Side-chain swaps in a nanobody modelled against ClpS

The target was the ATP-dependent Clp protease adapter protein ClpS from an unclassified Rhizobium.

Target sequence: MSDNDIALKPKARSKPKLDRPKLYKVILVNDDFTPREFVIMVLKAVFRMSEETGYRVMLTAHKLGTSVVVVCAKDIAETKAKEAVDFGKEAGFPLMFVTEPEE

Starting nanobody, numbered sequentially along the chain: QVQLQESGGGLVQAGGSLRLSCAASGSVSSLLKVDWDRQAPGKQRELVATISYSGRTNYADSVKGRFTISRDNAKNTVYLQMNSLKPEDTAVYYCNAHVRLRSGRFKDYWGQGTQVTVSS

Co-folded model of the target and the binder:
């Protein structure tokens, strides 16, 4: 498992007998107080990103206000978002990740 | 700079125990999140256990109930107690430490790895 292979759910899954679980996005929300290198460290630590991918995600959030970090099952998305927010809180930063359904 | 020294690996029979250590030295102000990963031959590296700065822990399903991660912040050291070892636990174990440096900067470091071999 490499840091660049944050789990993405296959788009083309077909399951005639199963309710497909709704997928959720984990979204990094930009703020002006959390240092860039700390944001990248959290993305690597919690979402197993490479340095390069973490930088791009951080920069997207800076430029656009938000950046999608990963798309996964609801329970995993909520757990990872909370883990990332708690990491920031323990370090003294207002770092924010939110979850929302993927459409 | 920061150095991570991993120790405690070795050869053990199934059912046995080992305790791994990861000690950080150098320009460390604090260890934040620390992870133990492992990589078996021909397999991808996987997360085994994690401990937050405040001491919250999480474990891979394959090791829950058998492995315990703990920390001693005064020594900048994290431990992985591995009980009831199985041949499928055979791997190189790596410490990944997320560090607040004395400069105020933030960086993560990887240890060199320590081999754990569990014979049947």
């Amino acid at each position: 498992m490499s840091d660049n292979d944050i789990a993405l759910k296959p788009k083309a899954r077909s399951k005639p007998k199963l309710d497909r679980p709704k997928l959720y996005k984990v979204i990094l929300v930009n703020d002006d107080f959390t240092p860039r290198e700390f944001v990248i460290m959290v993305l690597k630590a919690v979402f197993r990103m490479s340095e390069e991918t973490g930088y791009r995600v951080m920069l997207t959030a800076h430029k656009l206000g938000t950046s999608v970090v990963v798309v996964c099952a609801k329970d995993i998305a909520e757990t990872k978002a909370k883990e990332a927010v708690d990491f920031g809180k323990e370090a003294g930063f207002p770092l924010m990740f939110v979850t929302e359904p993927e459409e | 700079q920061v150095q991570l020294q991993e120790s405690g690996g070795g050869l053990v029979q199934a059912g046995g125990s080992l305790r791994l250590s990861c000690a950080a030295s150098g320009s460390v102000s604090s260890l934040l999140k620390v992870d133990w990963d492992r990589q078996a031959p021909g397999k991808q590296r996987e997360l085994v256990a994690t401990i937050s700065y405040s001491g919250r822990t999480n474990y891979a399903d394959s090791v829950k109930g058998r492995f315990t991660i703990s920390r001693d912040n005064a020594k900048n050291t994290v431990y992985l107690q591995m009980n009831s070892l199985k041949p499928e636990d055979t791997a190189v174990y790596y410490c990944n430490a997320h560090v607040r440096l004395r400069s105020g900067r933030f960086k993560d470091y990887w240890g060199q790895g320590t081999q754990v071999t569990v014979s049947s």

Every structure and binding outcome described here was predicted by computation, and none was measured.

Candidate 1. The swap K107D reversed the charge of a binder CDR3 residue that only grazed target M41. Compared with the running best, at this point the starting design, it was predicted to reduce affinity. D107 still grazed M41, but binder R105 no longer rested against target E37, and binder F106 lost its backbone hydrogen bond to that residue. The added negative charge may have unsettled the loop near this glutamate.

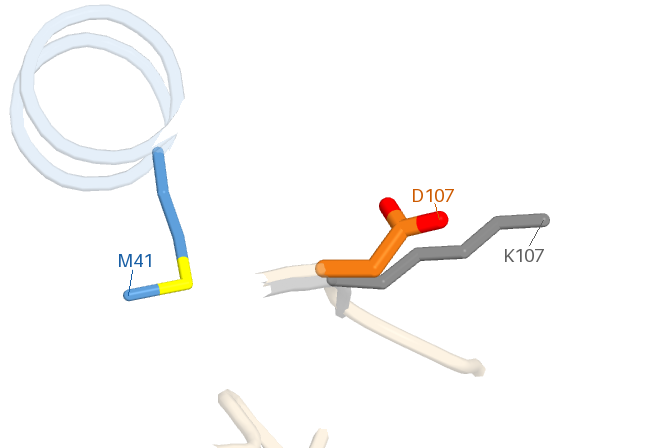
K107D beside target M41, with the old side chain gray, the new one orange and target residues blue. Only one of the repeated predictions is pictured each time, with dashes for its possible hydrogen bonds; the description keeps to bonds found in a majority of the models.

Candidate 2. L32V shortened a CDR1 residue that lay against target F87, and S52N enlarged a CDR2 residue at the edge of target E90. Following these swaps, predicted binding was greatly reduced. No reliable complex emerged. Valine may have fallen short of the aromatic ring, or asparagine may have crowded the glutamate.

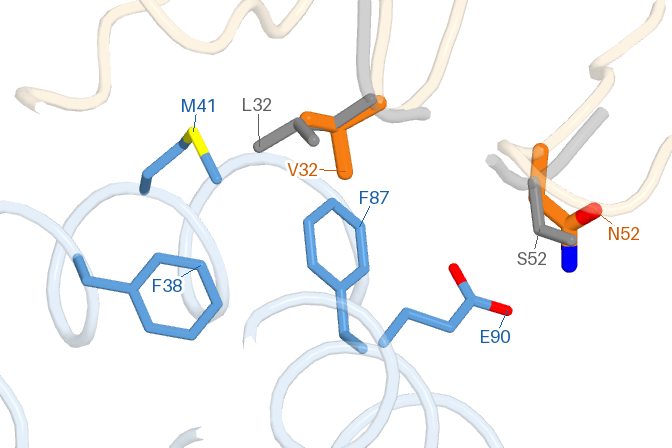
L32V and S52N with target F38, M41, F87 and E90.

Candidate 3. D35P removed a CDR1 salt bridge to target R48, and S52A removed the hydroxyl near target E90. With this variant, binding was expected to fall far below the running best. The model could not place the binder with confidence. Proline may have distorted the binder's backbone, although its effect could not be separated from that of the alanine.

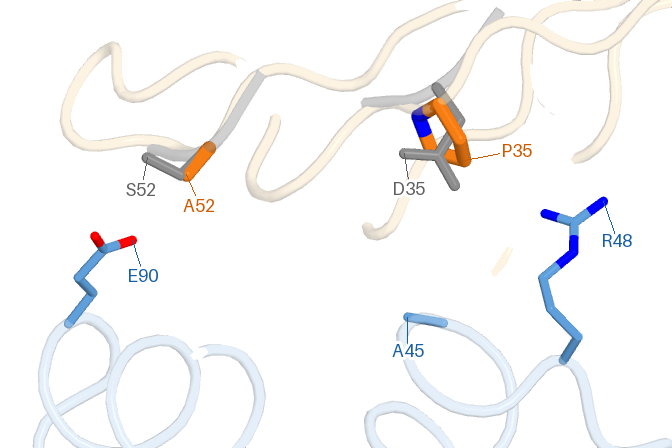
D35P and S52A, overlaid on the earlier pose, with target A45, R48 and E90.

Candidate 4. R105M and D108L replaced charged CDR3 residues with hydrophobic ones. R105 had leaned on target E37 and formed a salt bridge with it, while D108 had paired with target K44 but also lay near the like-charged E51. The swaps were predicted to reduce affinity sharply. The binding mode became uncertain, perhaps because neither new side chain could complement the charged surface.

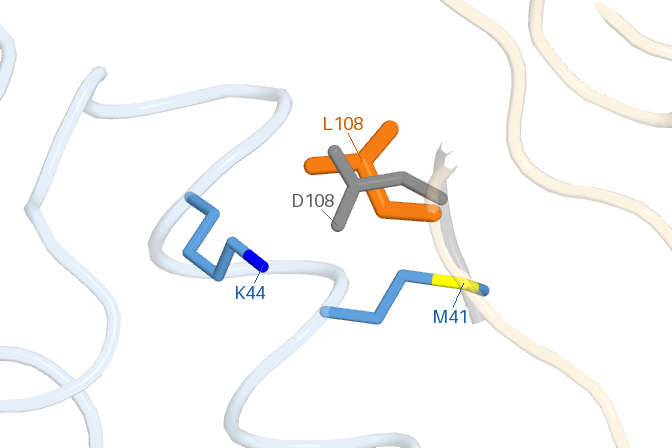
D108L, overlaid on the earlier pose, with target M41 and K44.

Candidate 5. R105Q neutralized the partner of target E37, and F106E put an acid in place of the neighboring CDR3 ring. F106 had lain against target E37, F38, M41 and F93, with its backbone hydrogen-bonded to E37. Following these swaps, modelled binding was much weaker. No dependable pose was found. A carboxylate would probably suit this largely hydrophobic patch poorly, and the lost salt bridge may have added to the cost.

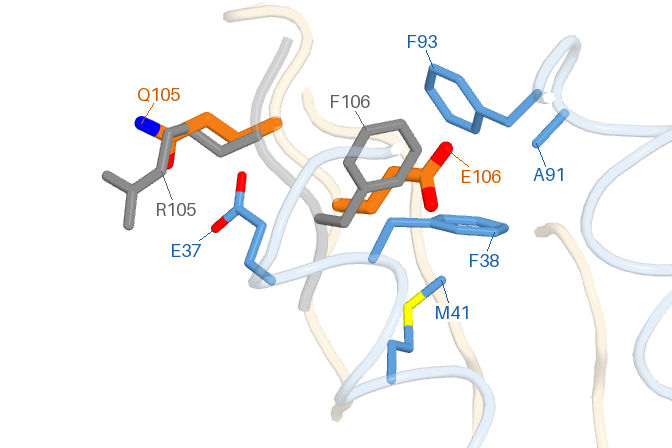
F106E and R105Q, overlaid on the earlier pose, with target E37, F38, M41 and F93.

Candidate 6. S54R replaced a CDR2 serine hydrogen-bonded to target E90, and F106Q replaced the ring contacting target E37, F38, M41 and F93. Binding was expected to decrease steeply relative to the running best. The complex was not confidently modelled. Even an uncharged polar residue may be a poor substitute for F106, though the bulky arginine could also have been responsible.

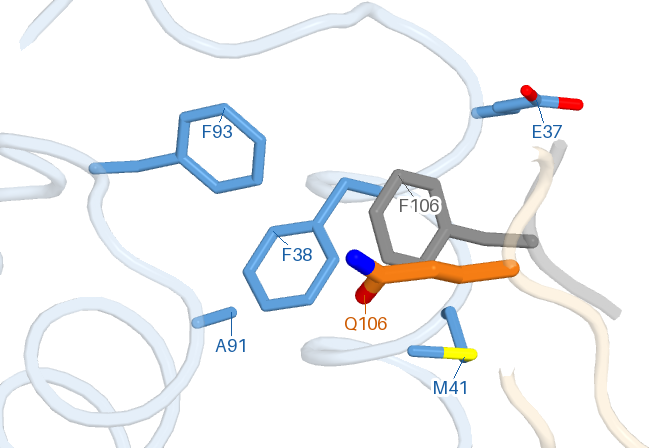
F106Q, overlaid on the earlier pose, with target E37, F38, M41 and F93.

Candidate 7. R100F altered a CDR3 arginine that hydrogen-bonded to the backbone of target A91. Compared with the running best, it was predicted to reduce affinity greatly. The binder had no convincing placement. Phenylalanine cannot donate a side-chain hydrogen bond, so this single swap suggested that the polar link mattered.

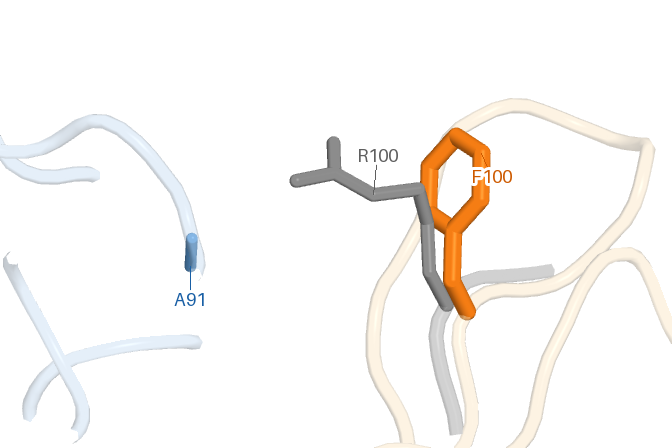
R100F, overlaid on the earlier pose, with target A91.

Candidate 8. Y53F removed the hydroxyl from a CDR2 residue that rested on target E90 and hydrogen-bonded to it through the backbone. H98L replaced a CDR3 ring lying against target M41, A45 and F87. Following these swaps, predicted binding dropped markedly. No trustworthy pose remained. Leucine may have fitted less well than the flat histidine, but neither swap was tested alone.

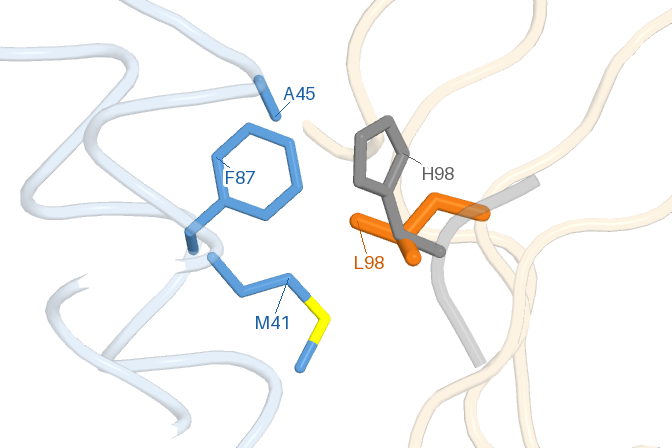
H98L with target M41, A45 and F87.

Candidate 9. Y53R placed a positive charge where tyrosine had rested on target E90. D108S removed the acid that paired with target K44 and lay near E51. Binding was expected to increase relative to the running best, and both swaps were carried forward. R53 only brushed E90, and S108 only brushed M41 and K44. Binder framework residue L47 came to rest on target R48, while binder K33 lost its hydrogen bond to the A45 backbone and binder H98 drew away from F87. These contacts did not readily explain the gain. A more positive binder may have suited the acidic residues nearby.

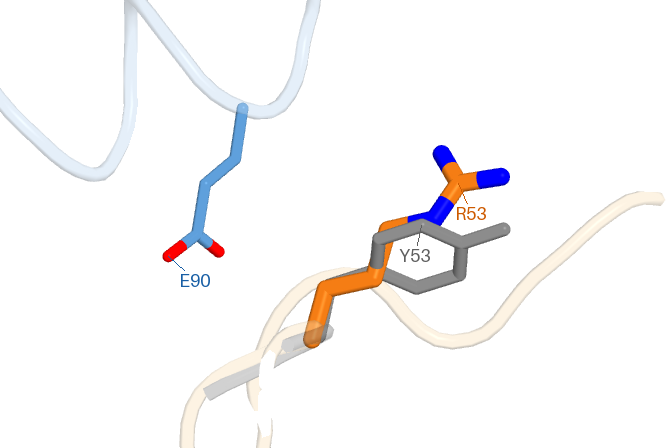
Y53R beside target E90.

Candidate 10. K33Y replaced a CDR1 lysine lying against target F87, and D35S removed the salt bridge to target R48. Compared with the new running best, the pair was predicted to reduce affinity severely. The model did not settle on a complex. A rigid ring may have fitted poorly where the flexible lysine had been, although the serine could have contributed.

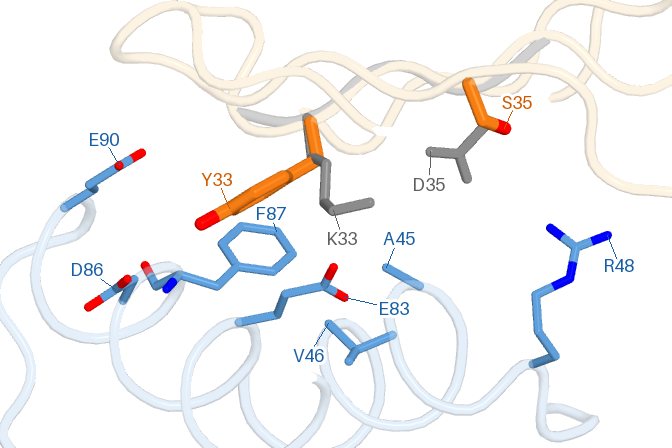
K33Y and D35S, overlaid on the earlier pose, with target A45, R48, E83 and F87.

Candidate 11. K33R kept the positive charge of the CDR1 residue touching target F87 while extending its reach. Following this swap, predicted binding was enhanced, and the variant became the running best. R33 lay against target A45 and F87, hydrogen-bonded to the A45 backbone and formed a salt bridge with E83. Its guanidinium group probably linked these helical sites more effectively than lysine could. Binder D35 and L47 lost their interactions with target R48, suggesting that these were dispensable.

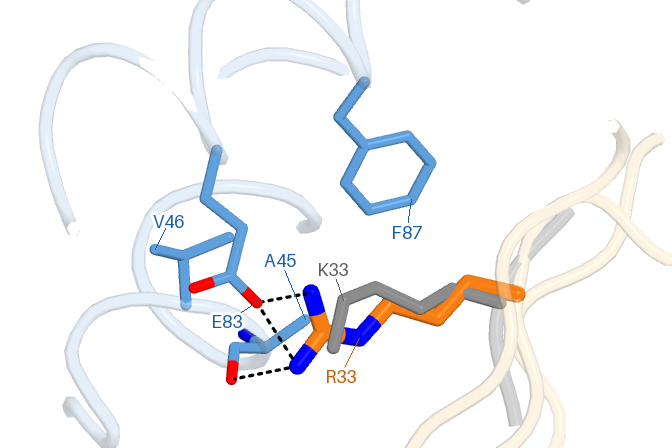
K33R with target A45, V46, E83 and F87.

Candidate 12. R33F replaced the arginine engaging target A45, E83 and F87. R56V replaced a CDR2 arginine that, in the running best, rested on target D86 and formed a salt bridge with E90. Binding was expected to decrease substantially. No reliable pose was obtained. Both swaps removed positive charge facing an acidic helix, and either could have accounted for the loss.

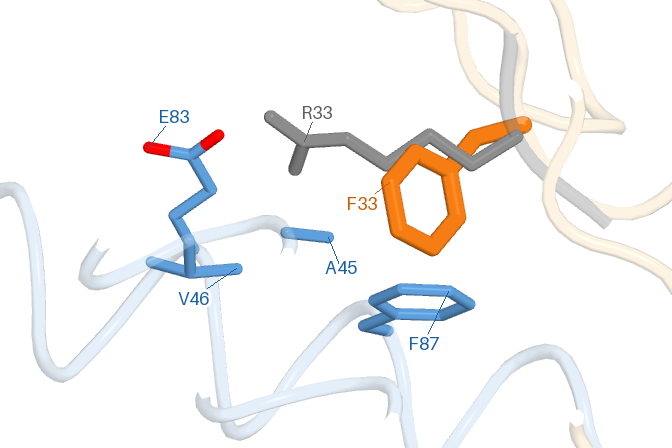
R33F, overlaid on the earlier pose, with target A45, V46, E83 and F87.

Candidate 13. R33Y, on its own, put a phenol in place of the side chain contacting target A45, E83 and F87. It was predicted to reduce affinity greatly compared with the running best. The binder's position became uncertain. Aromatic bulk and a hydroxyl apparently could not stand in for a long, positively charged side chain.

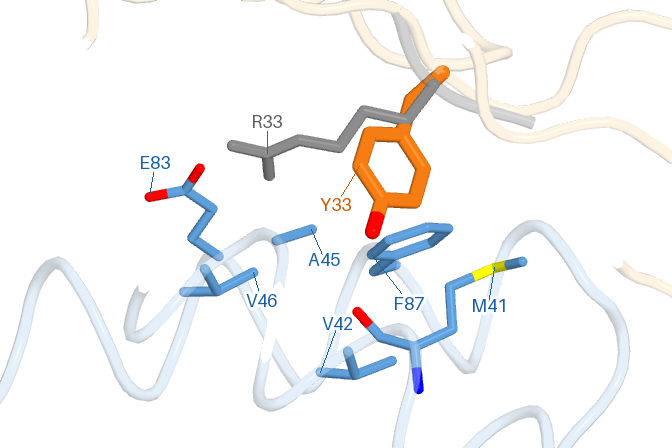
R33Y, overlaid on the earlier pose, with target A45, V46, E83 and F87.

Candidate 14. R33H introduced a smaller, polar ring at the same position between target A45, E83 and F87. Following this swap, modelled binding was much reduced. H33 kept the contact with F87 but not those with A45 or E83. Binder D35 regained its salt bridge to R48, and binder S54 rested on E90 but lost its backbone hydrogen bond to it. Histidine, short and mostly neutral, probably could not supply the polar links of arginine.

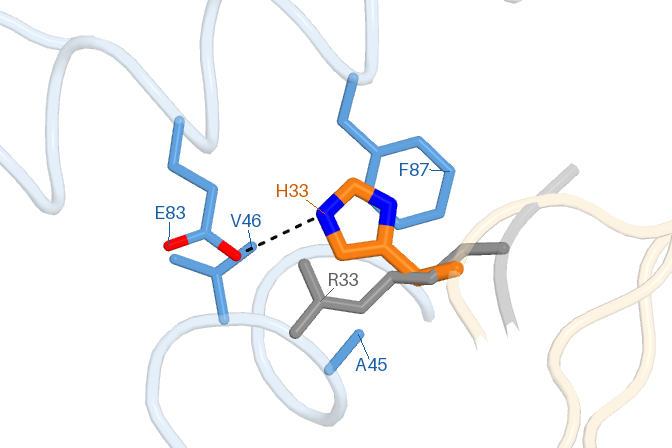
R33H with target A45, V46, E83 and F87.

Candidate 15. S52D replaced a CDR2 serine that by now hydrogen-bonded to target E90, and R56G removed the side chain contacting target D86 and E90. Binding was expected to decrease relative to the running best. D52 brought a like charge close to E90 and G56 made no consistent contact, although the salt bridge from binder D35 to R48 returned. Repulsion and the lost arginine were both plausible causes.

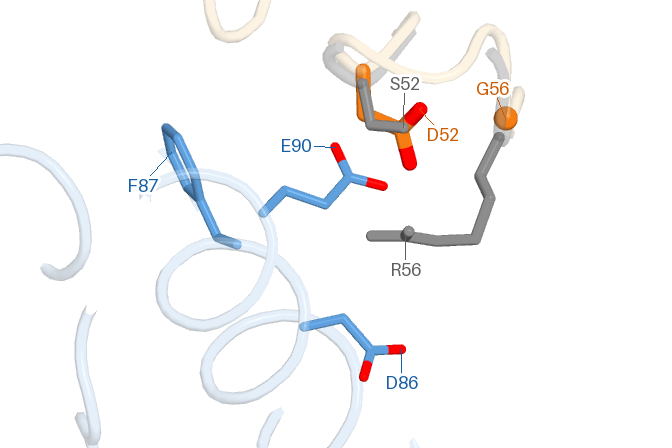
R56G and S52D with target D86, F87 and E90.

Candidate 16. H98R lengthened the CDR3 residue lying against target M41 and A45. Compared with the running best, it was predicted to reduce affinity sharply. No confident placement was found. A long, charged side chain may have been hard to accommodate on this nonpolar helix face near target K44. Together with the earlier leucine variant, this suggested a preference for histidine's compact, flat shape.

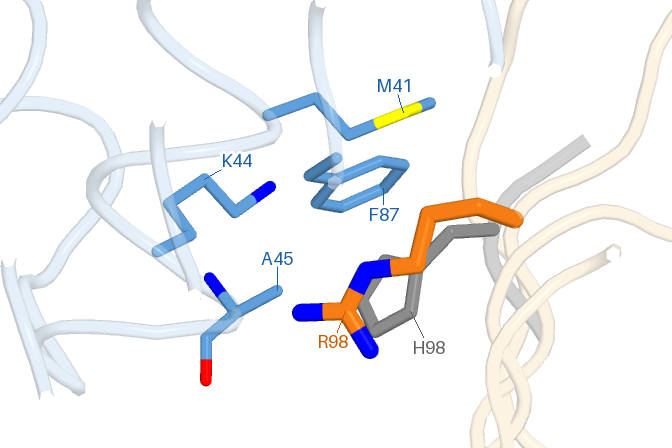
H98R, overlaid on the earlier pose, with target M41, K44, A45 and F87.

Candidate 17. D35R reversed the charge of a CDR1 residue now only skimming target A45 and R48. S54Y enlarged the CDR2 serine whose side chain and backbone both hydrogen-bonded to target E90. Following these swaps, predicted binding was far weaker. The complex could not be modelled reliably. Arginine may have been repelled by R48, or tyrosine may have disrupted the close fit around E90.

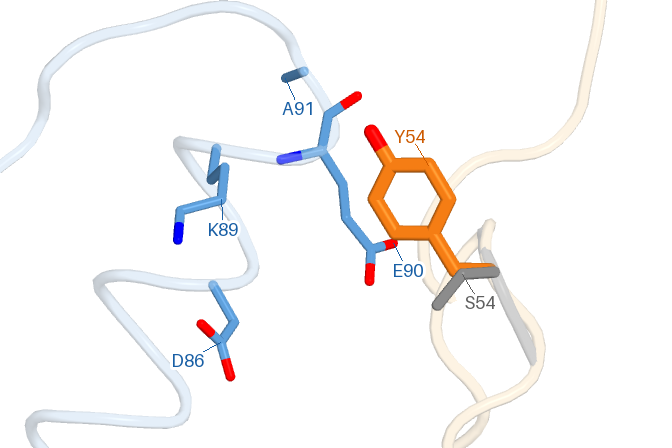
S54Y, overlaid on the earlier pose, with target D86, K89, E90 and A91.

Candidate 18. F106Y added a hydroxyl to the CDR3 ring that, in the running best, lay against target P35, F38, M41 and F93. Binding was expected to decrease. Y106 kept the backbone hydrogen bond to E37 and rested on E37, F38 and F93, but no longer on P35 or M41. Binder R53 gained a hydrogen bond to the E90 backbone. The hydroxyl probably shifted the ring within its hydrophobic site, consistent with the losses predicted for the pairs containing glutamate or glutamine here.

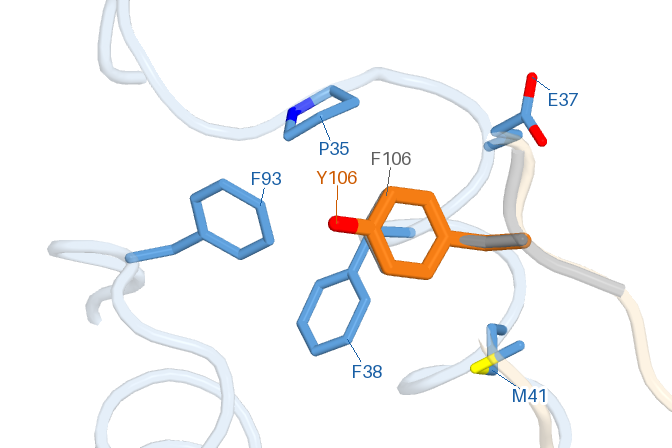
F106Y with target P35, E37, F38, M41 and F93.

Candidate 19. R33F replaced the arginine contacting target A45, E83 and F87, and R105I replaced the one paired with target E37. Compared with the running best, the swaps were predicted to reduce affinity greatly. No credible pose emerged. Each removed a salt-bridge partner, and the other ring substitutions at position 33 suggested that R33F alone might have been enough.

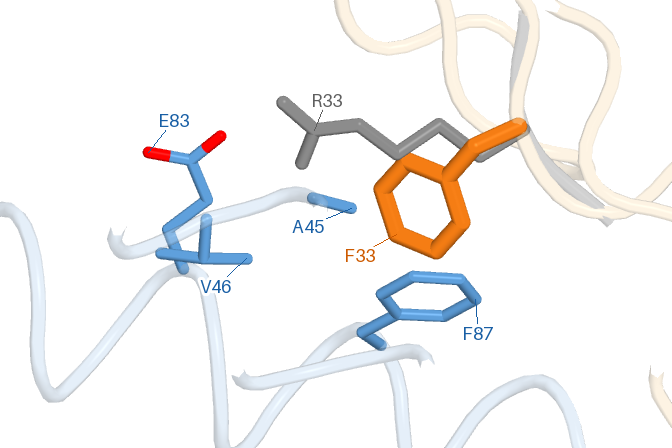
R33F, overlaid on the earlier pose, with target A45, V46, E83 and F87.

The best design overall was candidate 11, carrying K33R, Y53R and D108S. It was predicted to bind far better than the starting nanobody, with a confidently modelled interface.

Final sequence: QVQLQESGGGLVQAGGSLRLSCAASGSVSSLLRVDWDRQAPGKQRELVATISRSGRTNYADSVKGRFTISRDNAKNTVYLQMNSLKPEDTAVYYCNAHVRLRSGRFKSYWGQGTQVTVSS

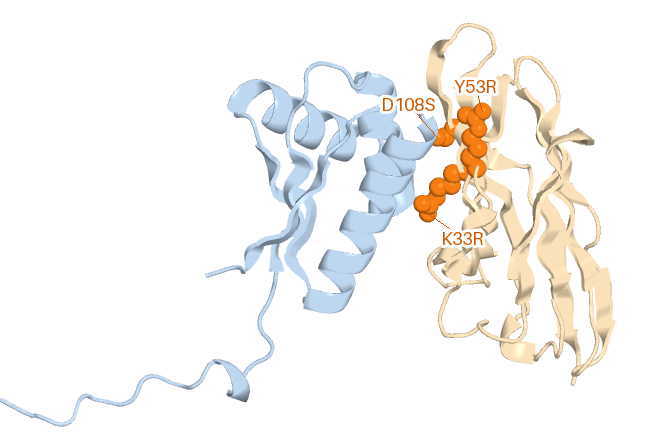
The final complex, with the target pale blue, the binder pale orange and the side chains that differ from the start shown as orange spheres.

The predictions favored a binder that covered the hydrophobic surface of ClpS and met the surrounding acids with positive charges and hydrogen-bond donors. Single swaps gave the clearest evidence. They favored arginine at binder position 33 to span target A45, E83 and F87, and phenylalanine at 106 against P35, F38, M41 and F93. They also supported keeping histidine at 98 against M41 and A45, and arginine at 100 to reach the A91 backbone.

Paired swaps and modelled contacts gave less direct support for binder L32 against target F38 and F87, R105 opposite E37, and R56 opposite D86 and E90. Small serines at 52 and 54 hydrogen-bonded to E90, as did the backbone of R53, while binder framework residue D37 paired with target R48. R53 and S108 were favored only as a pair.

The predictions disfavored rings at binder positions 33 and 100, arginine at 98, polar groups at 106, and added acids at 107 or, less certainly, 52. The salt bridges from binder D35 to target R48 and from binder D108 to target K44 appeared dispensable, although that did not mean any replacement would serve.